Q: A lone tryptophan sits beside a run of charged residues on the target, a multi-ubiquitin domain-containing protein from the Terrabacteria group. The binder is an antibody Fv.

Target: METEKKKSTTLMINGRAREWNDKEISFEELVGLAYPNPPQGSNIEYTITFRRGNGNKPEGSLKAGQSVKVKEGMIFDVTPTDLS

Starting design: VH: QVQLQQSDAELVKPGASVKISCKASGYPYTSNVIHWAKQKPEQGLEWIGYIFFFFGTTKYNEKFKGKATLTADKSSSTAYMQLNSLTSEDSAVYFCKRRSFSHWGQGTTLTVSS VL: DIQMTQSPASLSVSVGETVTITCRASENIDDSLAWYQQKQGKSPQLLVYAADDLNDGVPSRFSGSGSGTQYSLKINSLQSEDFGSYYCQHYFNSPHTFGGGTRLEIK

This is the structural model for those sequences.
């Protein structure tokens, strides 16, 4: 097996396994992966939490514009809230 | 192959507006987040803001609110930055970039001159 | 807003020397830090992200380190192609501010 290929990390996003090819993932990328067909409108707010992260930050949350270093088996919960 | 192609250099008069484009090829639209930065020759880089194509959502550096307006056209995979009420302080090179994959556009030089 | 204090502002060195550039954040940025190299008249290019992860294709003489509020970029055995400007940037929260830059010049 060649170790020089582009790295791939398995993330759990809302209970589904996803392959990710960068060492970081952003709030915006997680929203797009979790909800590829979003409801139309400006009244949806997303909350993102994670666990089983890297040793210095094994769990936490992401706000819009933030990113986090990924780890194999890292778990994300991406939750929409309709504010209408 | 991922590329960011920006529009050509602009020479404009004070008080005018300009719209700079950044075409993002090779990206799935669900992951397109385009950031913009300003660089003056003797000064550093300033972050202007970003636009997330998927929802059309934007974030701005407070310093640039009212000066810059970010929009996107999903069908052409193109981000736009409009700069209003131009002054000589707006003369700079403006870059677009993809935050997660750190691809930068080639830059667009704006010269505001009487 | 998180301020990034980058030092030194300029440095004149010879090929083969070891260089360290530092960035201090005004508050914890949780390793959300990138280093860029910019050649005259060109766009910036990513060297390091996540404080210490070397971007693909970047020579191993470059390394990033640090945590919390203190971060460094180290260039071992400087080569002629390493001269140019260097910038740090945090991406922890908005605004994603840059350091003031370091101009690395040949002595």

Where do they meet?

A: The heavy chain (HC) covers the Glu28 helix and Pro36 loop, while the light chain (LC) faces Lys23, Glu24, Lys57 and Lys69. Numbering is sequential along each chain, and residues without HC or LC are the target's. All structures and binding outcomes here are computed, not measured.

Q: HC Tyr50→Asn, HC Phe54→Val and HC Ser100→Tyr: good idea or bad?

A: Bad; predicted binding drops sharply. In CDR-H2, HC Tyr50 hydrogen-bonds to Glu28 and the Gly65 backbone, and HC Phe54 rests on Gly32, Pro36 and Pro38. Smaller side chains may forfeit that support, but no reliable pose emerges to separate the swaps.

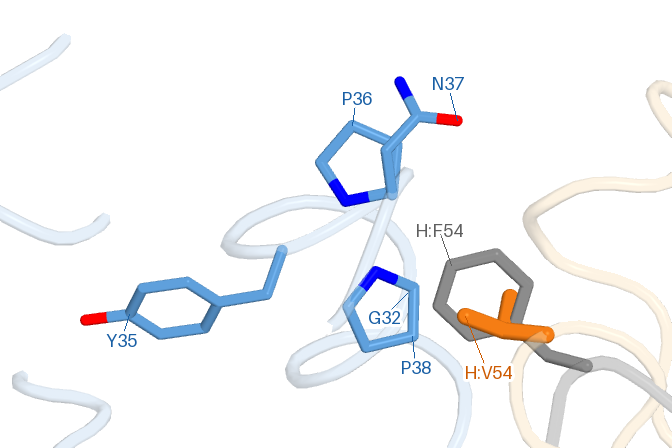
HC Phe54→Val near Gly32, Pro36 and Pro38, with the old side chain gray, the new one orange and target residues blue. Here and below, any dashes link polar atoms that lie close in one sampled model; the discussion ignores those that don't recur across predictions.

Q: With LC Tyr49→Leu and LC Tyr91→Glu, is binding tighter or looser?

A: Neither, in the prediction. LC Leu49 keeps the packing on Lys23 and Glu24, while LC Glu91 replaces a hydrogen bond to Glu24 with a like charge. The pose shifts and HC Arg99 pairs with Glu24, perhaps compensating. The starting design remains the working design.

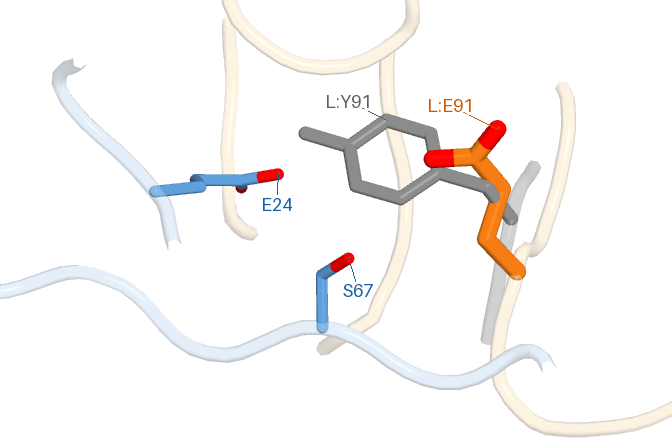
LC Tyr91→Glu near Glu24 and Ser67.

Q: What's the likely effect of HC Phe55→Tyr, HC Arg99→Ser and LC Ser32→Ala?

A: A predicted gain, so all three carry forward. HC Tyr55 still packs against Val31 and Pro38 and adds a hydrogen bond to the Tyr35 backbone. In a shifted pose, HC Ser99 in CDR-H3 bonds to Glu29, which the arginine only grazes. Either new bond could help; LC position 32 has no stable contact.

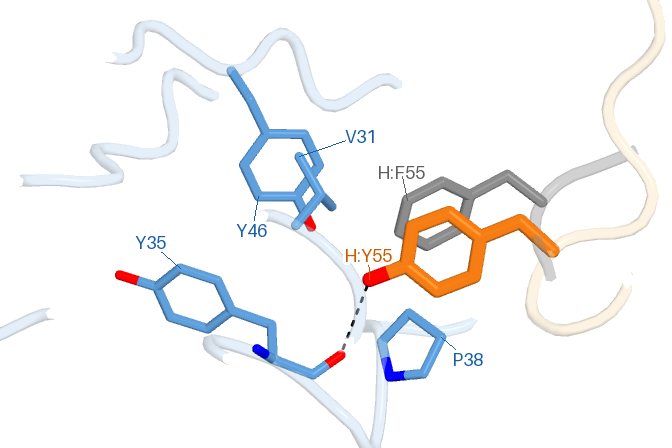
HC Phe55→Tyr near Val31, Tyr35 and Pro38.

Q: True or false: LC Asn55→Asp loosens binding.

A: False; modelled binding is roughly equal. This CDR-L2 position goes from brushing Lys23 to forming a salt bridge, but HC Ser100 loses a hydrogen bond to Asp22, possibly cancelling the benefit. The swap is set aside.

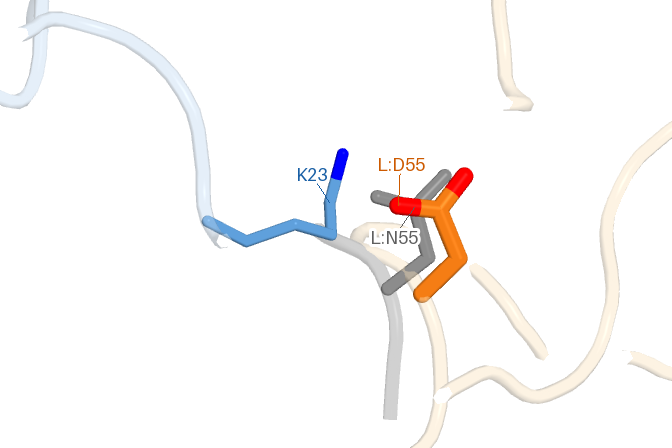
LC Asn55→Asp near Lys23.

Q: Hypothetically, would LC Asp56→Tyr make binding worse or better?

A: Worse, by prediction, so the aspartate stays. It forms a salt bridge with Lys23, whereas tyrosine only skims Glu4 and Lys7. An uncharged ring seems a poor substitute beside lysines.

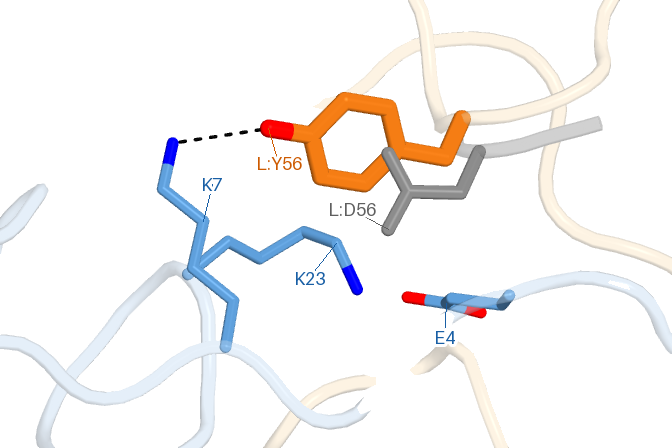
LC Asp56→Tyr near Glu4, Lys7 and Lys23.

Q: With HC Phe52→Tyr, HC Ser102→Pro, LC Asp31→Ser and LC Phe92→Pro, does it hold on as well?

A: No, predicted binding is far weaker. HC Phe52 lies against Glu28 and Gly32, while the other three hardly reach the target. Prolines might distort both CDR3 loops, but without a dependable pose the cause stays open.

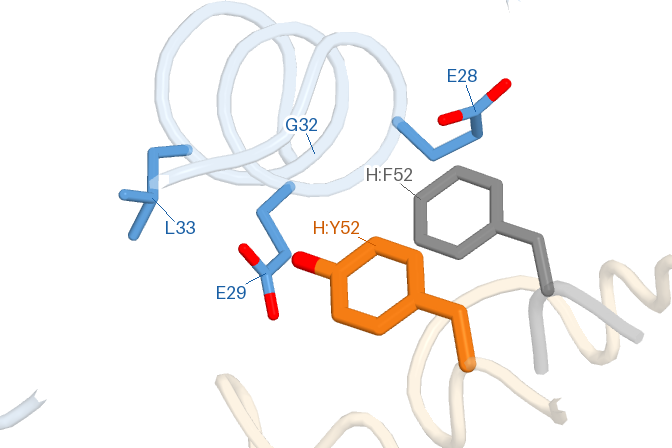
HC Phe52→Tyr near Glu28, Glu29 and Gly32.

Q: HC Asn32→His with LC Asn55→Asp: good idea or bad?

A: Good; predicted affinity rises, and both join the working design. In CDR-H1, where asparagine has no lasting contact, HC His32 packs on the tryptophan, Trp20, and hydrogen-bonds to Asn21. LC Asp55 takes over the Lys23 salt bridge from LC Asp56. Since that swap alone changes little, the histidine probably drives the gain.

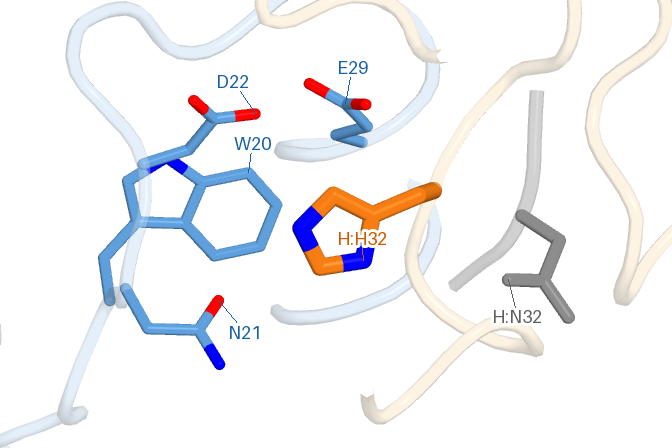
HC Asn32→His near Trp20 and Asn21.

Q: Does HC Phe54→Asn bind more tightly or more loosely?

A: Far more tightly in the prediction, and it is kept. Phenylalanine merely leans on Pro36, while asparagine hydrogen-bonds to its backbone, and HC Tyr55 gains packing on Pro39. A small polar group appears to suit this loop's exposed carbonyl.

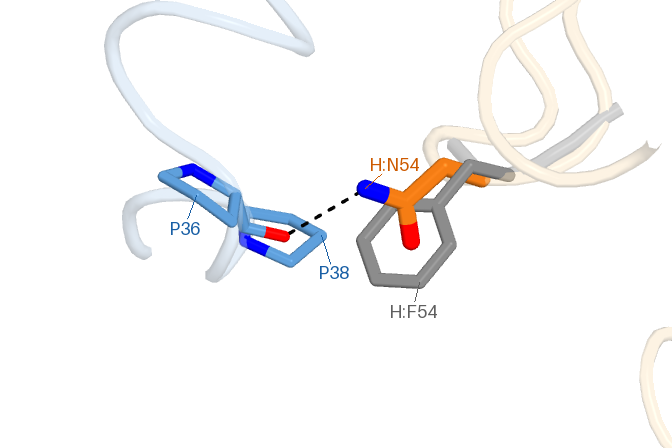
HC Phe54→Asn near Pro36 and Pro38.

Q: What should come of HC His32→Tyr, HC Tyr55→Ile and HC Ser99→Gly?

A: A large predicted loss. HC Tyr32 still engages Trp20 and Asn21, but HC Gly99 gives up hydrogen bonds to Asp22 and Glu29. HC Ile55 keeps only Pro38, losing Val31, Gly32, Pro39 and the Tyr35 bond, and HC Tyr50 leaves Gly65. These losses plausibly add up, and the working design stands.

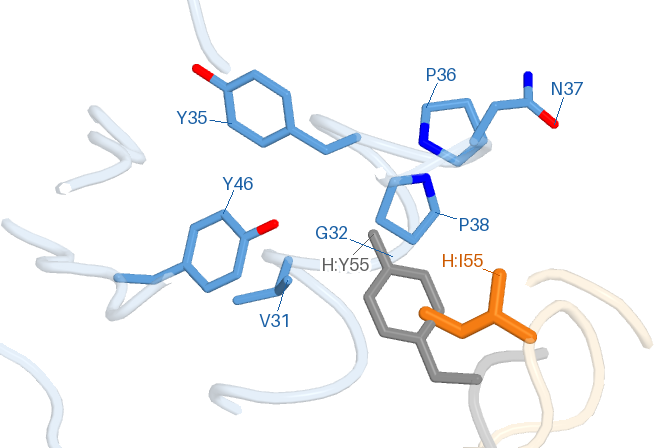
HC Tyr55→Ile near Val31, Gly32, Tyr35 and Pro38.

Q: True or false: LC Ala32→Ser weakens binding.

A: False; computed binding is about level. Neither side chain touches the target consistently, which may explain the indifference. Alanine stays.

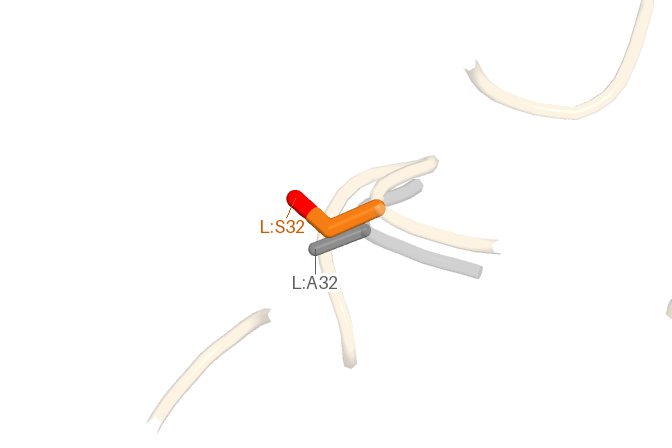
LC Ala32→Ser, with no target residue close enough to draw.

Q: Would HC His32→Met, HC Asn54→Ile and LC Tyr49→Gln make it worse or better?

A: Much worse, as modelled. HC Met32 loses Trp20 and Asn21, and HC Ile54 packs on Pro36 and Pro38 without the backbone bond. In the framework, LC Gln49 trades Lys69 packing for a bond to Glu24. The pose also shifts, pulling HC Val33 off Glu29. The lost HC hydrogen bonds are suspects, though no swap is isolated.

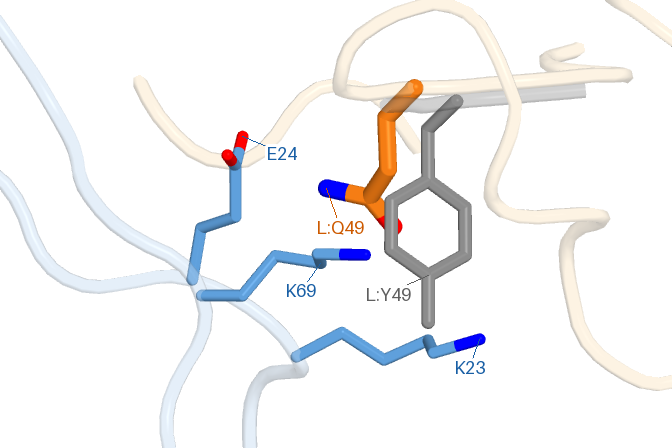
LC Tyr49→Gln near Lys23, Glu24 and Lys69.

Q: Does it hold on as well with HC Phe52→Asn, HC Tyr55→Leu, LC Ala32→Ser and LC Ser94→Pro?

A: Yes, and better by prediction; all four carry forward. HC Asn52 exchanges packing along the helix for a hydrogen bond to the Glu28 backbone. HC Leu55 drops the Tyr35 bond but covers Gly32, Pro36 and Pro38. LC Pro94 in CDR-L3 newly rests on Gly65, while LC Ser32 just grazes Ser67. A closer fit may explain the gain, but the credit cannot be divided.

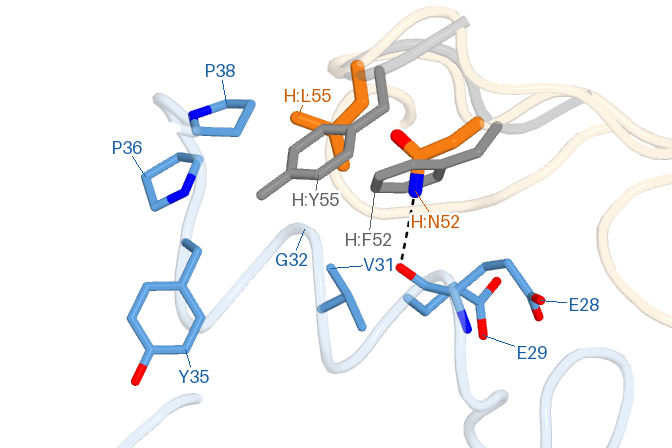
HC Tyr55→Leu and HC Phe52→Asn near Glu28, Gly32, Pro36 and Pro38.

Q: LC Asp53→Glu: good idea or bad?

A: Neither; predicted binding holds steady, and aspartate stays. Both acids form a salt bridge with Lys69, and glutamate's added packing brings no clear benefit. Charge seems to matter more than length.

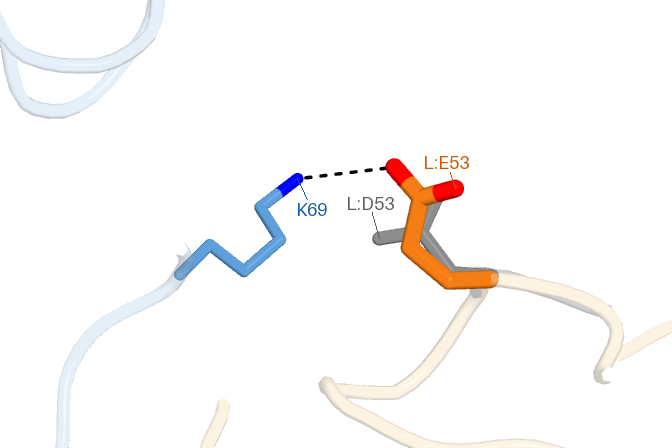
LC Asp53→Glu near Lys69.

Q: Tighter or looser with HC Tyr27→His, HC Ser100→Asn, LC Asp30→Gln and LC Phe92→Leu?

A: Looser, the prediction says, so none is kept. LC Gln30 in CDR-L1 retains a backbone hydrogen bond to Lys57 but loses the salt bridge, a plausible cost. HC His27 loses a faint touch on Asn21, and HC Pro28 leaves it too. HC Asn100 gains a bond to Ser67, and LC Leu92 preserves packing on Gln66.

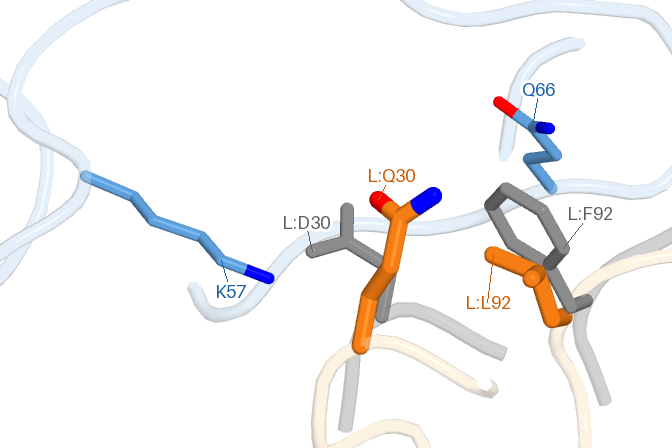
LC Phe92→Leu and LC Asp30→Gln near Gln66 and Lys57.

Q: What's the likely effect of HC His32→Tyr with HC Ser99→Gly?

A: No real predicted change, and neither is adopted. Tyrosine preserves the Trp20 packing and bonds to the Asn21 backbone. Glycine loses the bonds to Asp22 and Glu29 at surprisingly little cost. This points to HC Ile55 in the earlier round with this pair, although the working design has since changed.

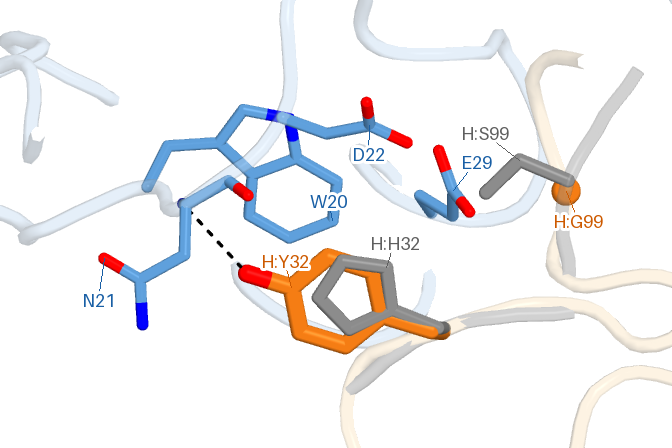
HC His32→Tyr and HC Ser99→Gly near Trp20, Asn21, Asp22 and Glu29.

Q: True or false: HC Tyr50→Arg, LC Phe92→Leu and LC Pro94→Gly weaken binding.

A: True; predicted binding falls steeply, with no trustworthy pose. The swaps remove the tyrosine bonded to Glu28, the ring on Gln66 and the proline on Gly65. Arginine could complement Glu28, but perhaps cannot replace a ring's packing.

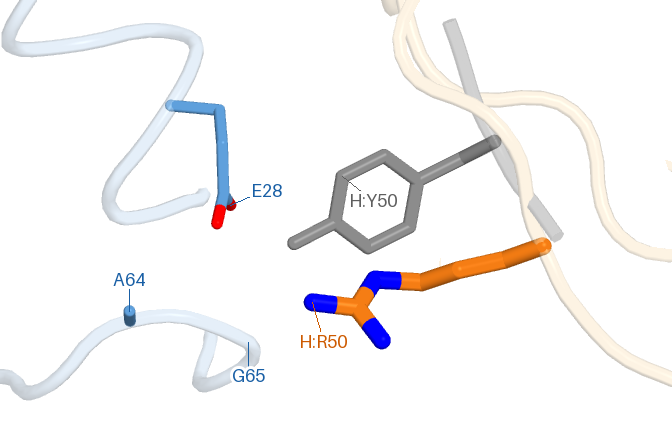
HC Tyr50→Arg near Glu28, Ala64 and Gly65.

Q: Which design comes out best overall?

A: The working design from round twelve, predicted to bind far better than the start. It carries HC His32, Asn52, Asn54, Leu55 and Ser99, with LC Asp55 and Pro94.

Final design: VH: QVQLQQSDAELVKPGASVKISCKASGYPYTSHVIHWAKQKPEQGLEWIGYINFNLGTTKYNEKFKGKATLTADKSSSTAYMQLNSLTSEDSAVYFCKRSSFSHWGQGTTLTVSS VL: DIQMTQSPASLSVSVGETVTITCRASENIDDSLAWYQQKQGKSPQLLVYAADDLDDGVPSRFSGSGSGTQYSLKINSLQSEDFGSYYCQHYFNPPHTFGGGTRLEIK

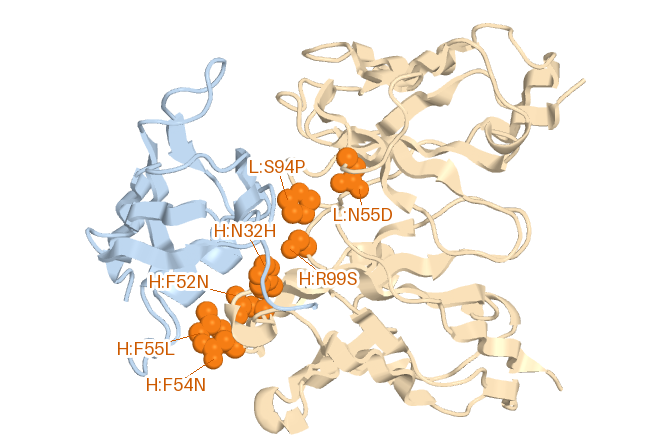
The whole final complex, with the target pale blue, the binder pale orange and side chains that differ from the start as orange spheres.

Q: What does this target want from a binder?

A: The predictions favor a polar ring, histidine or tyrosine, at HC position 32 against Trp20 and Asn21. They favor asparagine at HC 54, the clearest single gain, although its Pro36 bond is not evident in the final complex. Nearby, the best design has HC Asn52 bonding to the helix backbone and HC Leu55 covering the proline loop.

HC Tyr50 appears to anchor Glu28 and Gly65; both replacements fare badly, though always alongside other swaps. Acids at LC 30, 53, 55 and 56 complement Lys57, Lys69, Lys23 and Lys7, while LC 32 accepts serine or alanine.

The predictions discourage removing the charge at LC 56 and, less certainly, at LC 30. Methionine at HC 32, valine or isoleucine at HC 54, isoleucine at HC 55, and proline at HC 102 or LC 92 appear only in losing combinations, so each warrants caution.